The target is a putative MarR family transcriptional regulator from Mycobacteriales: MSEWLDERSMQAWLAYVQMRMKVEGEIAFGLERDGLSGADYEVLASLSAQSDGSMRAKDLARAMNWHKARLSRQLARMDKRGLLTRAQAPDDARGIVVTLSTRGRSTLDGAAPKHAALIRRIFAEQLTEPEAAALISLSAKVIAAVDNEHQID

The starting binder is a 120-residue nanobody: QVQLQESGGGLVQPGGSLRLSCAASGLIFRLYSASWYRQAPGKERELVATTSSISGSTQYADSVKGRFTISRDNAKNTVSLQMNSLKPEDTAVYYCNLRQLGPYRKLDYWGQGTQVTVSS

The two are predicted to dock like this:
């Protein structure tokens, strides 16, 4: 029988996978009441973090760690719902600039306090200081390892 | 505990060069956009240069374009500012800034500053 992880590593991996699935599910449930998917929220919040509410689509895909085609489909759906707009970049005929709309900002503002409160309850309040520090350190190492798999890119 | 430590400031003659460095700990550095700001006595703090965590793109204040270069090293958790052709008007306290970009955070971290003095 092949064995791909030792017992400790398997337990840690399972814990990570199950926590991710539970947190993502609870977030999706909460956002549904505001008419948003988790992906909708992440796009809106990412645009809102920019001073002018705008990002190049390629930069947004990179920030979300999404393939370009997936982001393009998501943006098309959100554009149709009036949550954002897309325009040709002024300095690049092939580039697309994505801009948060007034309706998108209003929808985000209505959802964001409840979303933050949820994250506080289910995640932040469950951590001790040592656990938070360990998670930051672990996350940095794992993210670096992932980026090393793609360092040519 | 987040810490930003600037280094590399000092006294230099006009036309000279300095390299500022900012070492970060207590956070996941590659997720932050990194910037250098400066503040001369009696003046408002101004953006000098920034590098995006997402695109790797850089932006510079008009007053430093062509003379200053911002760079980052995610493996060493550092952001640097190479300052060439320094002028007396570059005299200021220089601050490192890390700003989180993403859907879940509104965090800015600032260093304590390092003095750069350009005079004869």
């Amino acid at each position: 029988m092949s064995e791909w992880l030792d017992e400790r590593s398997m337990q840690a991996w399972l814990a990570y996978v199950q926590m991710r699935m539970k947190v993502e599910g609870e977030i999706a449930f909460g956002l549904e009441r505001d008419g948003l998917s988790g992906a909708d929220y992440e796009v809106l919040a990412s645009l809102s973090a920019q001073s002018d509410g705008s990002m190049r689509a390629k930069d947004l895909a990179r920030a979300m760690n999404w393939h370009k085609a997936r982001l393009s489909r998501q943006l098309a759906r959100m554009d149709k719902r009036g949550l954002l707009t897309r325009a040709q970049a002024p300095d690049d005929a092939r580039g697309i600039v994505v801009t948060l709309s007034t309706r998108g900002r209003s929808t985000l503002d209505g959802a964001a306090p409840k979303h933050a409160a949820l994250i506080r309850r289910i995640f932040a309040e469950q951590l001790t200081e040592p656990e938070a520090a360990a998670l930051i350190s672990l996350s940095a190492k794992v993210i670096a390892a992932v980026d090393n798999e793609h360092q040519i890119d | 505990q987040v810490q930003l430590q600037e280094s590399g400031g000092g006294l230099v003659q006009p036309g000279g060069s300095l390299r500022l460095s900012c070492a970060a700990s207590g956070l996941i550095f590659r997720l932050y956009s990194a910037s250098w700001y400066r503040q001369a006595p009696g003046k408002e703090r101004e953006l000098v240069a920034t590098t995006s965590s997402i695109s790797g793109s850089t932006q510079y204040a008009d007053s430093v374009k062509g003379r200053f270069t911002i760079s980052r090293d995610n493996a060493k958790n550092t952001v640097s500012l190479q300052m060439n052709s320094l002028k007396p008007e570059d005299t200021a306290v220089y601050y490192c800034n890390l700003r989180q970009l993403g859907p879940y955070r509104k965090l800015d971290y600032w260093g304590q500053g390092t003095q750069v003095t350009v005079s004869s």

The site is mostly helical. In the nanobody's first binding loop, CDR1, I28 rests on target S139, A140 and I143, while R30 lies against I143 and forms a salt bridge with D147. In CDR2, I54 meets target M55 and A63.

All mutations are in the binder, and numbering runs sequentially along each chain, without an antibody scheme. The structures and binding outcomes are computational estimates, and none has been measured.

## Mutant 1: I54V, S55G

Problem: What happens when I54V and S55G trim two neighbouring CDR2 side chains?

Solution: The pair is predicted to be harmless but brings no gain, so the starting design stays. Binder V54 keeps target A63, trades M55 for D59 and makes a backbone hydrogen bond to R62. Binder S55 only grazes D59 and R62, so glycine has little to lose. In CDR3, P103 gains contact with target A112.

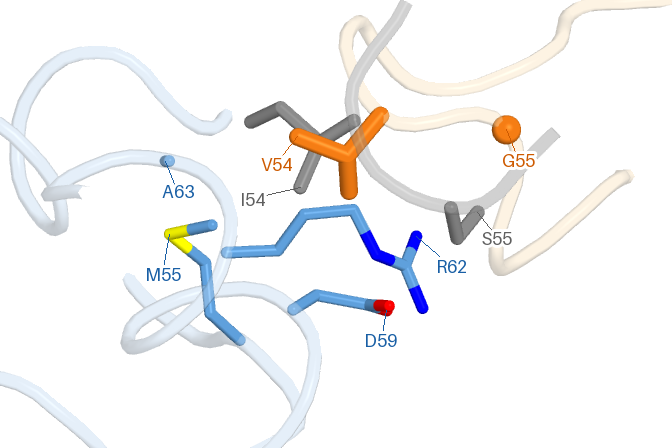
I54V and S55G beside target M55, D59, R62 and A63, with old side chains gray, new ones orange and target residues blue. Dashes in these pictures mark polar contacts in a single prediction; the text goes by what most predictions agree on, which may be fewer bonds.

## Mutant 2: R30N, S55F, G102L

Problem: How does one mutation per loop fare, with R30N, S55F and G102L?

Solution: The modelled interface deteriorates sharply, and no reliable pose emerges. Asparagine lacks the charge that pairs binder R30 with target D147, a plausible cause, though the added bulk at 55 and 102 could also contribute.

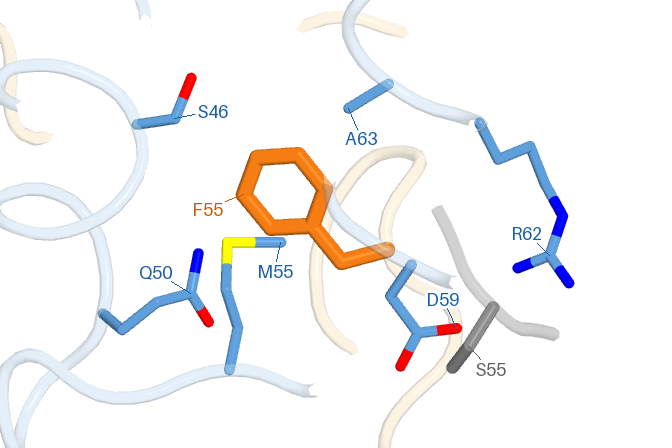
S55F near target M55, D59, R62 and A63.

## Mutant 3: I54F

Problem: Does an aromatic ring in CDR2, through I54F, make a difference?

Solution: The mutant ranks about the same and is not kept. Phenylalanine holds on to target A63 but loses M55, suggesting that extra hydrophobic bulk has little to offer here.

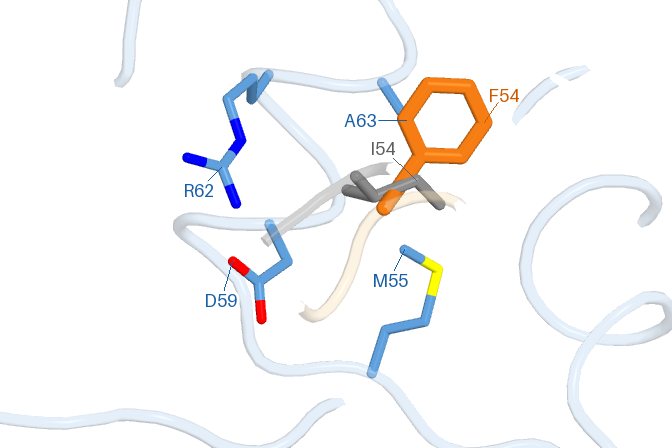
I54F beside target M55, D59, R62 and A63.

## Mutant 4: S55N

Problem: What does S55N do by swapping a CDR2 hydroxyl for an amide?

Solution: It is predicted to improve binding, giving a new best design so far. Where serine only brushes target D59 and R62, asparagine sits against D59 and hydrogen-bonds to it. Its longer side chain probably brings a donor within reach of the carboxylate.

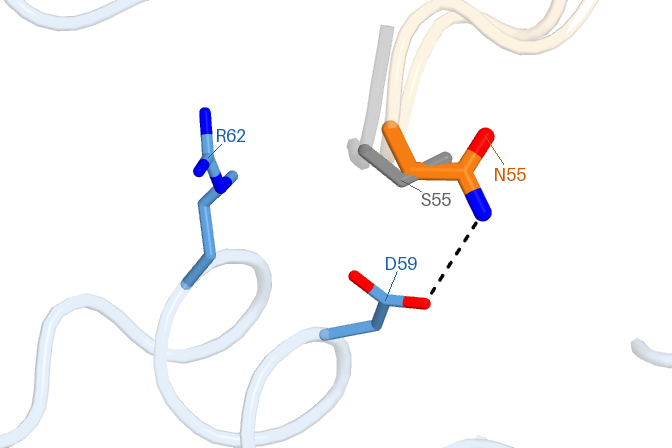
S55N with target D59 and R62.

## Mutant 5: R30N, P103D, Y104S

Problem: How do small polar residues fare, with R30N in CDR1 and P103D and Y104S in CDR3?

Solution: This mutant ranks far lower, and its placement on the target is uncertain. It gives up the charge facing target D147, the proline against A45, and a tyrosine that hydrogen-bonds to Y41 and H115 while leaning on H115 and A116. Any of these losses could matter.

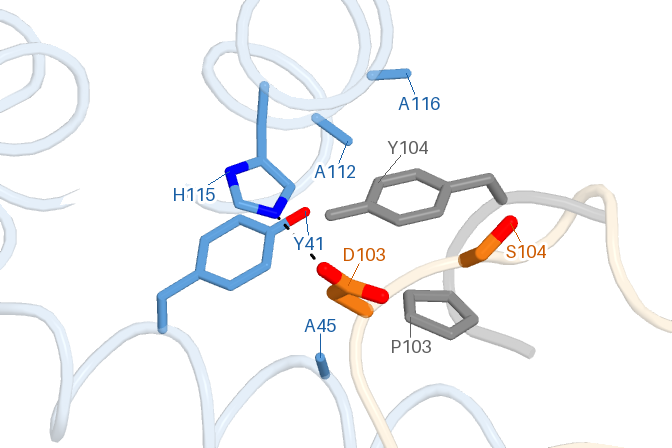
P103D and Y104S among target Y41, A45, H115 and A116.

## Mutant 6: R30F, P103L

Problem: What about hydrophobic replacements at two of those positions, R30F and P103L?

Solution: They are predicted to be very harmful, leaving no trustworthy pose. Phenylalanine might cover target I143 but cannot form a salt bridge with D147. Leucine also removes proline's backbone constraint, which may help hold CDR3 against target A45.

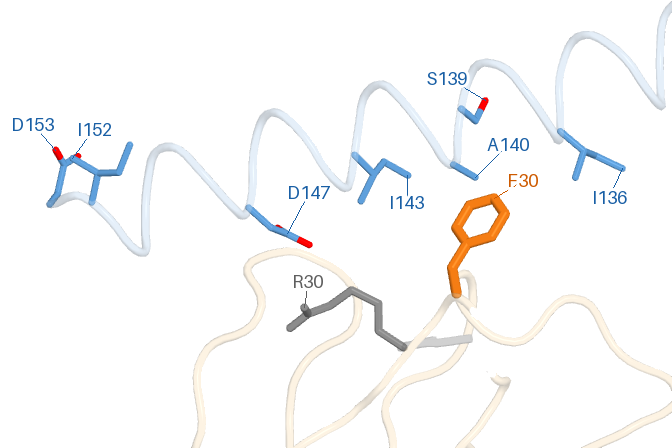
R30F near target A140, I143 and D147.

## Mutant 7: R30K, Q100K

Problem: What comes of two lysines, R30K in CDR1 and Q100K in CDR3?

Solution: The modelled interface improves, and both are carried forward. Binder K30 preserves the salt bridge with target D147 but leaves I143, and binder N55 no longer nestles against D59. Neither glutamine nor lysine at 100 makes a lasting contact, so the contacts do not explain the gain.

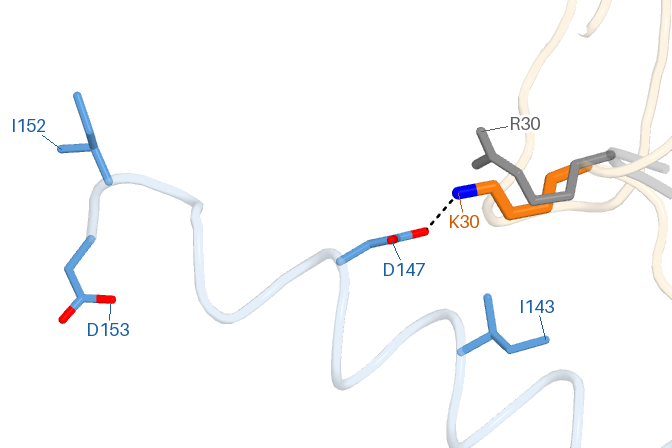
R30K beside target I143 and D147.

## Mutant 8: L27F, P103V, Y104I

Problem: How does the design respond to L27F in CDR1 with P103V and Y104I in CDR3?

Solution: The combination is predicted to impair binding and is dropped. Binder I104 settles on target A116 and I119, whereas the tyrosine by now only skims Y41, E42 and H115. However, V103 has a looser hold on target A45 than proline does, which may outweigh that. Position 27 grazes target I136 either way.

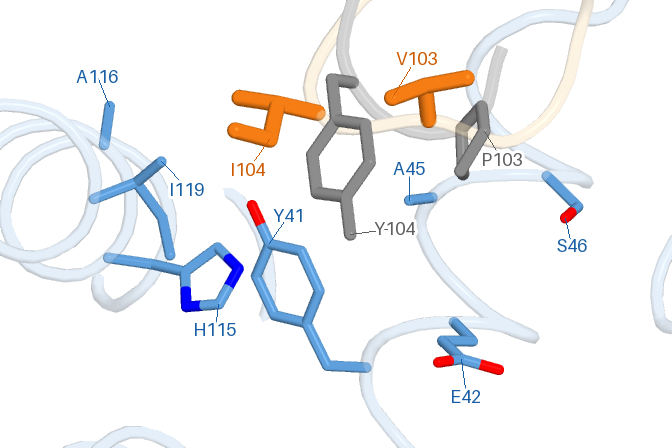
Y104I and P103V with target Y41, A45, A116 and I119.

## Mutant 9: K30Y, I54L, Y104H

Problem: Where does a mutant rank with K30Y, I54L and Y104H, spread across all three loops?

Solution: It ranks far below the best design so far, with no dependable pose. Losing the salt bridge to target D147 is the likeliest reason, although the changes beside target D59 and H115 cannot be ruled out.

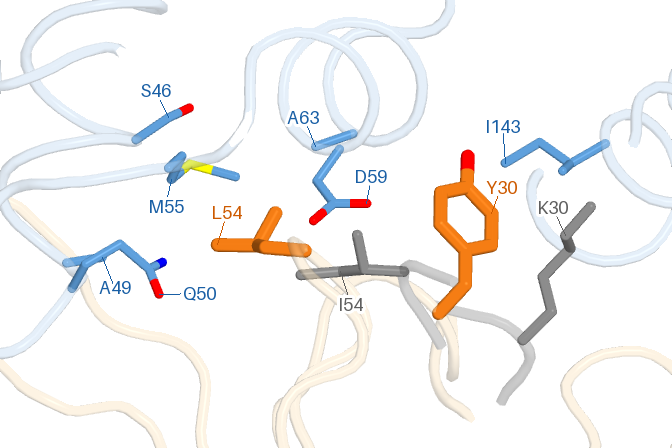
I54L and K30Y with target M55, D59, A63 and I143.

## Mutant 10: L101N, Y104I, R105F

Problem: What follows from reworking CDR3 with L101N, Y104I and R105F?

Solution: The trio is predicted to be helpful and joins the best design so far. Binder I104 lies against target A112 and A116, small nonpolar residues that suit an aliphatic partner, replacing tyrosine's glancing contacts. Position 101 still only brushes target A49, position 105 has no stable partner before or after, and binder N55 closes up against D59 again.

Y104I is a tempting explanation, but it is not tested alone and also appears in the lower-ranked mutant 8. Keeping P103 may be part of the difference.

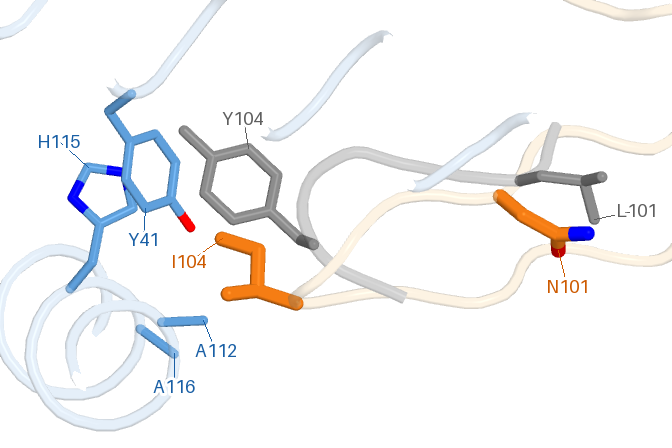
Y104I and L101N with target Y41, A112, H115 and A116, the old binder overlaid on the new pose.

## Mutant 11: G26F, K30W, I104W

Problem: What do three large aromatics do, G26F and K30W in CDR1 and I104W in CDR3?

Solution: The modelled interface deteriorates greatly. Binder W30 covers target A140 and I143 but forfeits the D147 salt bridge, and W104 keeps A116 while losing A112. Binder F26, like the glycine, hardly reaches target I136, and binder I28 shifts from I143 to I136. The added hydrophobic surface seems a poor substitute for the original fit.

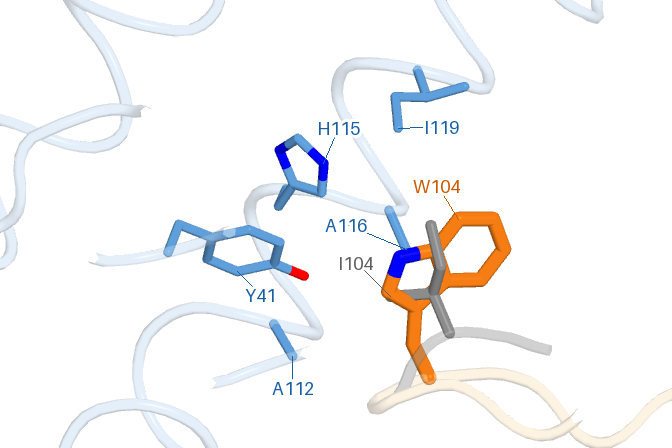
I104W among target Y41, A112, H115, A116 and I119.

## Mutant 12: I28S

Problem: What is the effect of I28S alone, which puts a small polar residue in CDR1?

Solution: It is predicted to impair binding severely. Isoleucine spans target S139, A140 and I143, while serine only skims I136 and A140. Binder K30 also loses its contact with I143. As a single mutation, this is good evidence that I28 acts as a hydrophobic anchor in the model.

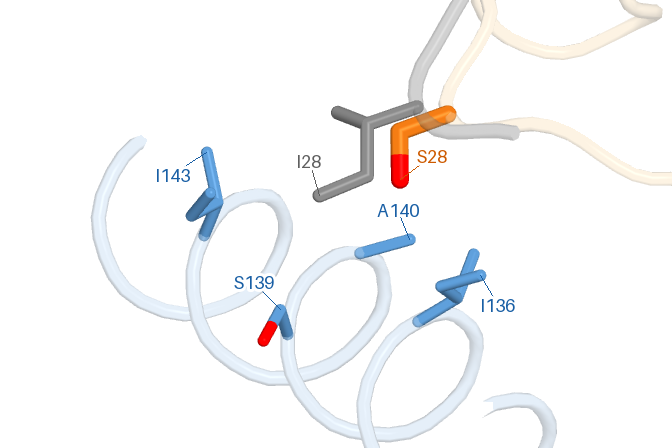
I28S beside target I136, S139, A140 and I143.

## Mutant 13: I28M, N55K, P103V

Problem: How do I28M, N55K and P103V, one in each loop, work together?

Solution: The mutant ranks much lower. Binder M28 retains only target S139, and K55 loses the hydrogen bond to D59, making no stable contact despite its complementary charge. Binder V103 keeps target A45 and L108 and adds A112, so the visible losses are at 28 and 55.

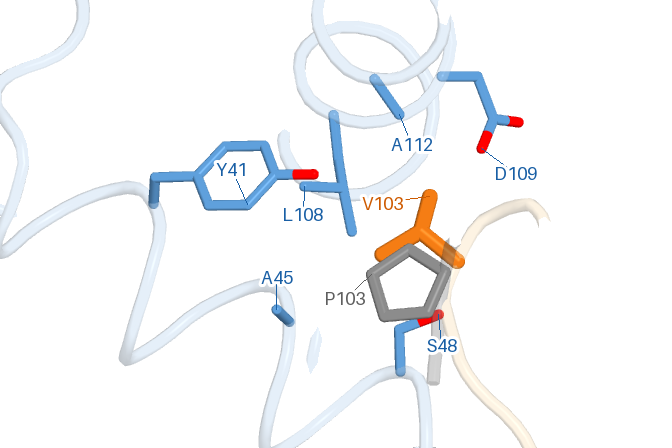
P103V near target A45, L108 and A112.

## Mutant 14: I54D, P103V

Problem: What if P103V is paired with an acidic residue in CDR2, I54D?

Solution: The pair is predicted to be harmful. Binder D54 leaves target D59, perhaps through repulsion between like charges, and only grazes Q50 and R62. Valine meets target A45 and L108 just as proline does, so any cost at 103 is not apparent from the contacts.

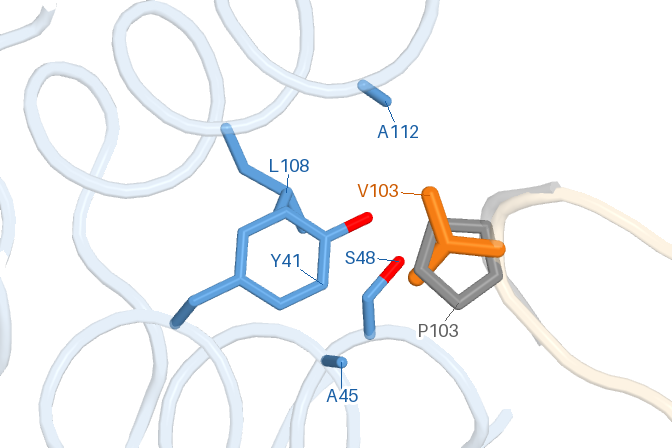
P103V with target Y41, A45, S48, L108 and A112.

## Mutant 15: I54Q, P103Q

Problem: How do neutral amides fare at the same positions, with I54Q and P103Q?

Solution: The mutant ranks lower and is set aside. Binder Q54 exchanges target D59 for R62, hydrogen-bonding to its backbone. Binder Q103 keeps target A45 and reaches Y41 and E42, but loses L108. The new contacts apparently do not make up for the old nonpolar side chains.

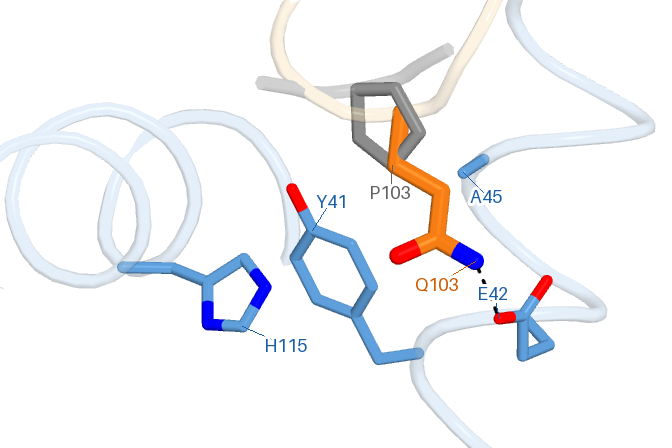
P103Q with target Y41, E42, A45 and H115, the old binder overlaid on the new pose.

## The overall best design

Mutant 10 is the overall best, carrying R30K, S55N, Q100K, L101N, Y104I and R105F. It ranks far above the start, and its interface is predicted with moderate confidence.

Its sequence is: QVQLQESGGGLVQPGGSLRLSCAASGLIFKLYSASWYRQAPGKERELVATTSSINGSTQYADSVKGRFTISRDNAKNTVSLQMNSLKPEDTAVYYCNLRKNGPIFKLDYWGQGTQVTVSS

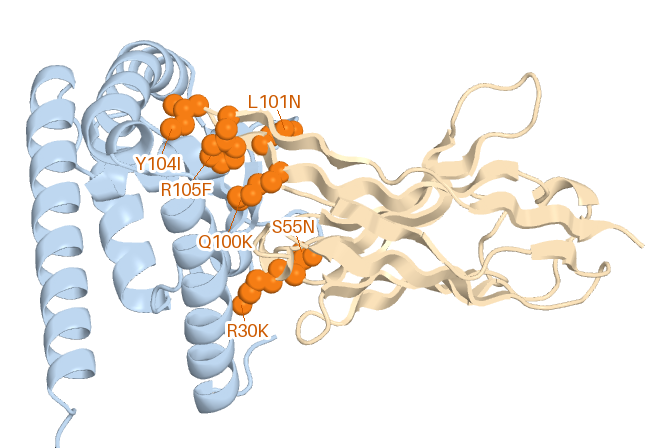
The whole final complex, with the target pale blue, the binder pale orange and side chains that differ from the start as orange spheres.

## What this target wants

In CDR1, the predictions favor isoleucine at 28 against target S139, A140 and I143, and a positive charge at 30 facing D147. Serine at 28 is costly by itself. Every mutant without the charge at 30 ranks far lower, though each carries other mutations too.

In CDR2, they favor asparagine at 55 to hydrogen-bond with target D59. Position 54 tolerates isoleucine, valine or phenylalanine, while its polar replacements, and leucine, appear only in lower-ranked combinations. Framework N74, never varied, adds a hydrogen bond to target D153.

In CDR3, they favor proline at 103 against target A45 and L108, together with isoleucine at 104 over A112 and A116. Every replacement of P103 ranks lower, although none is tested alone. Overall, the predictions argue against shrinking the anchor at 28, neutralizing 30, replacing that proline or loading the interface with large aromatics.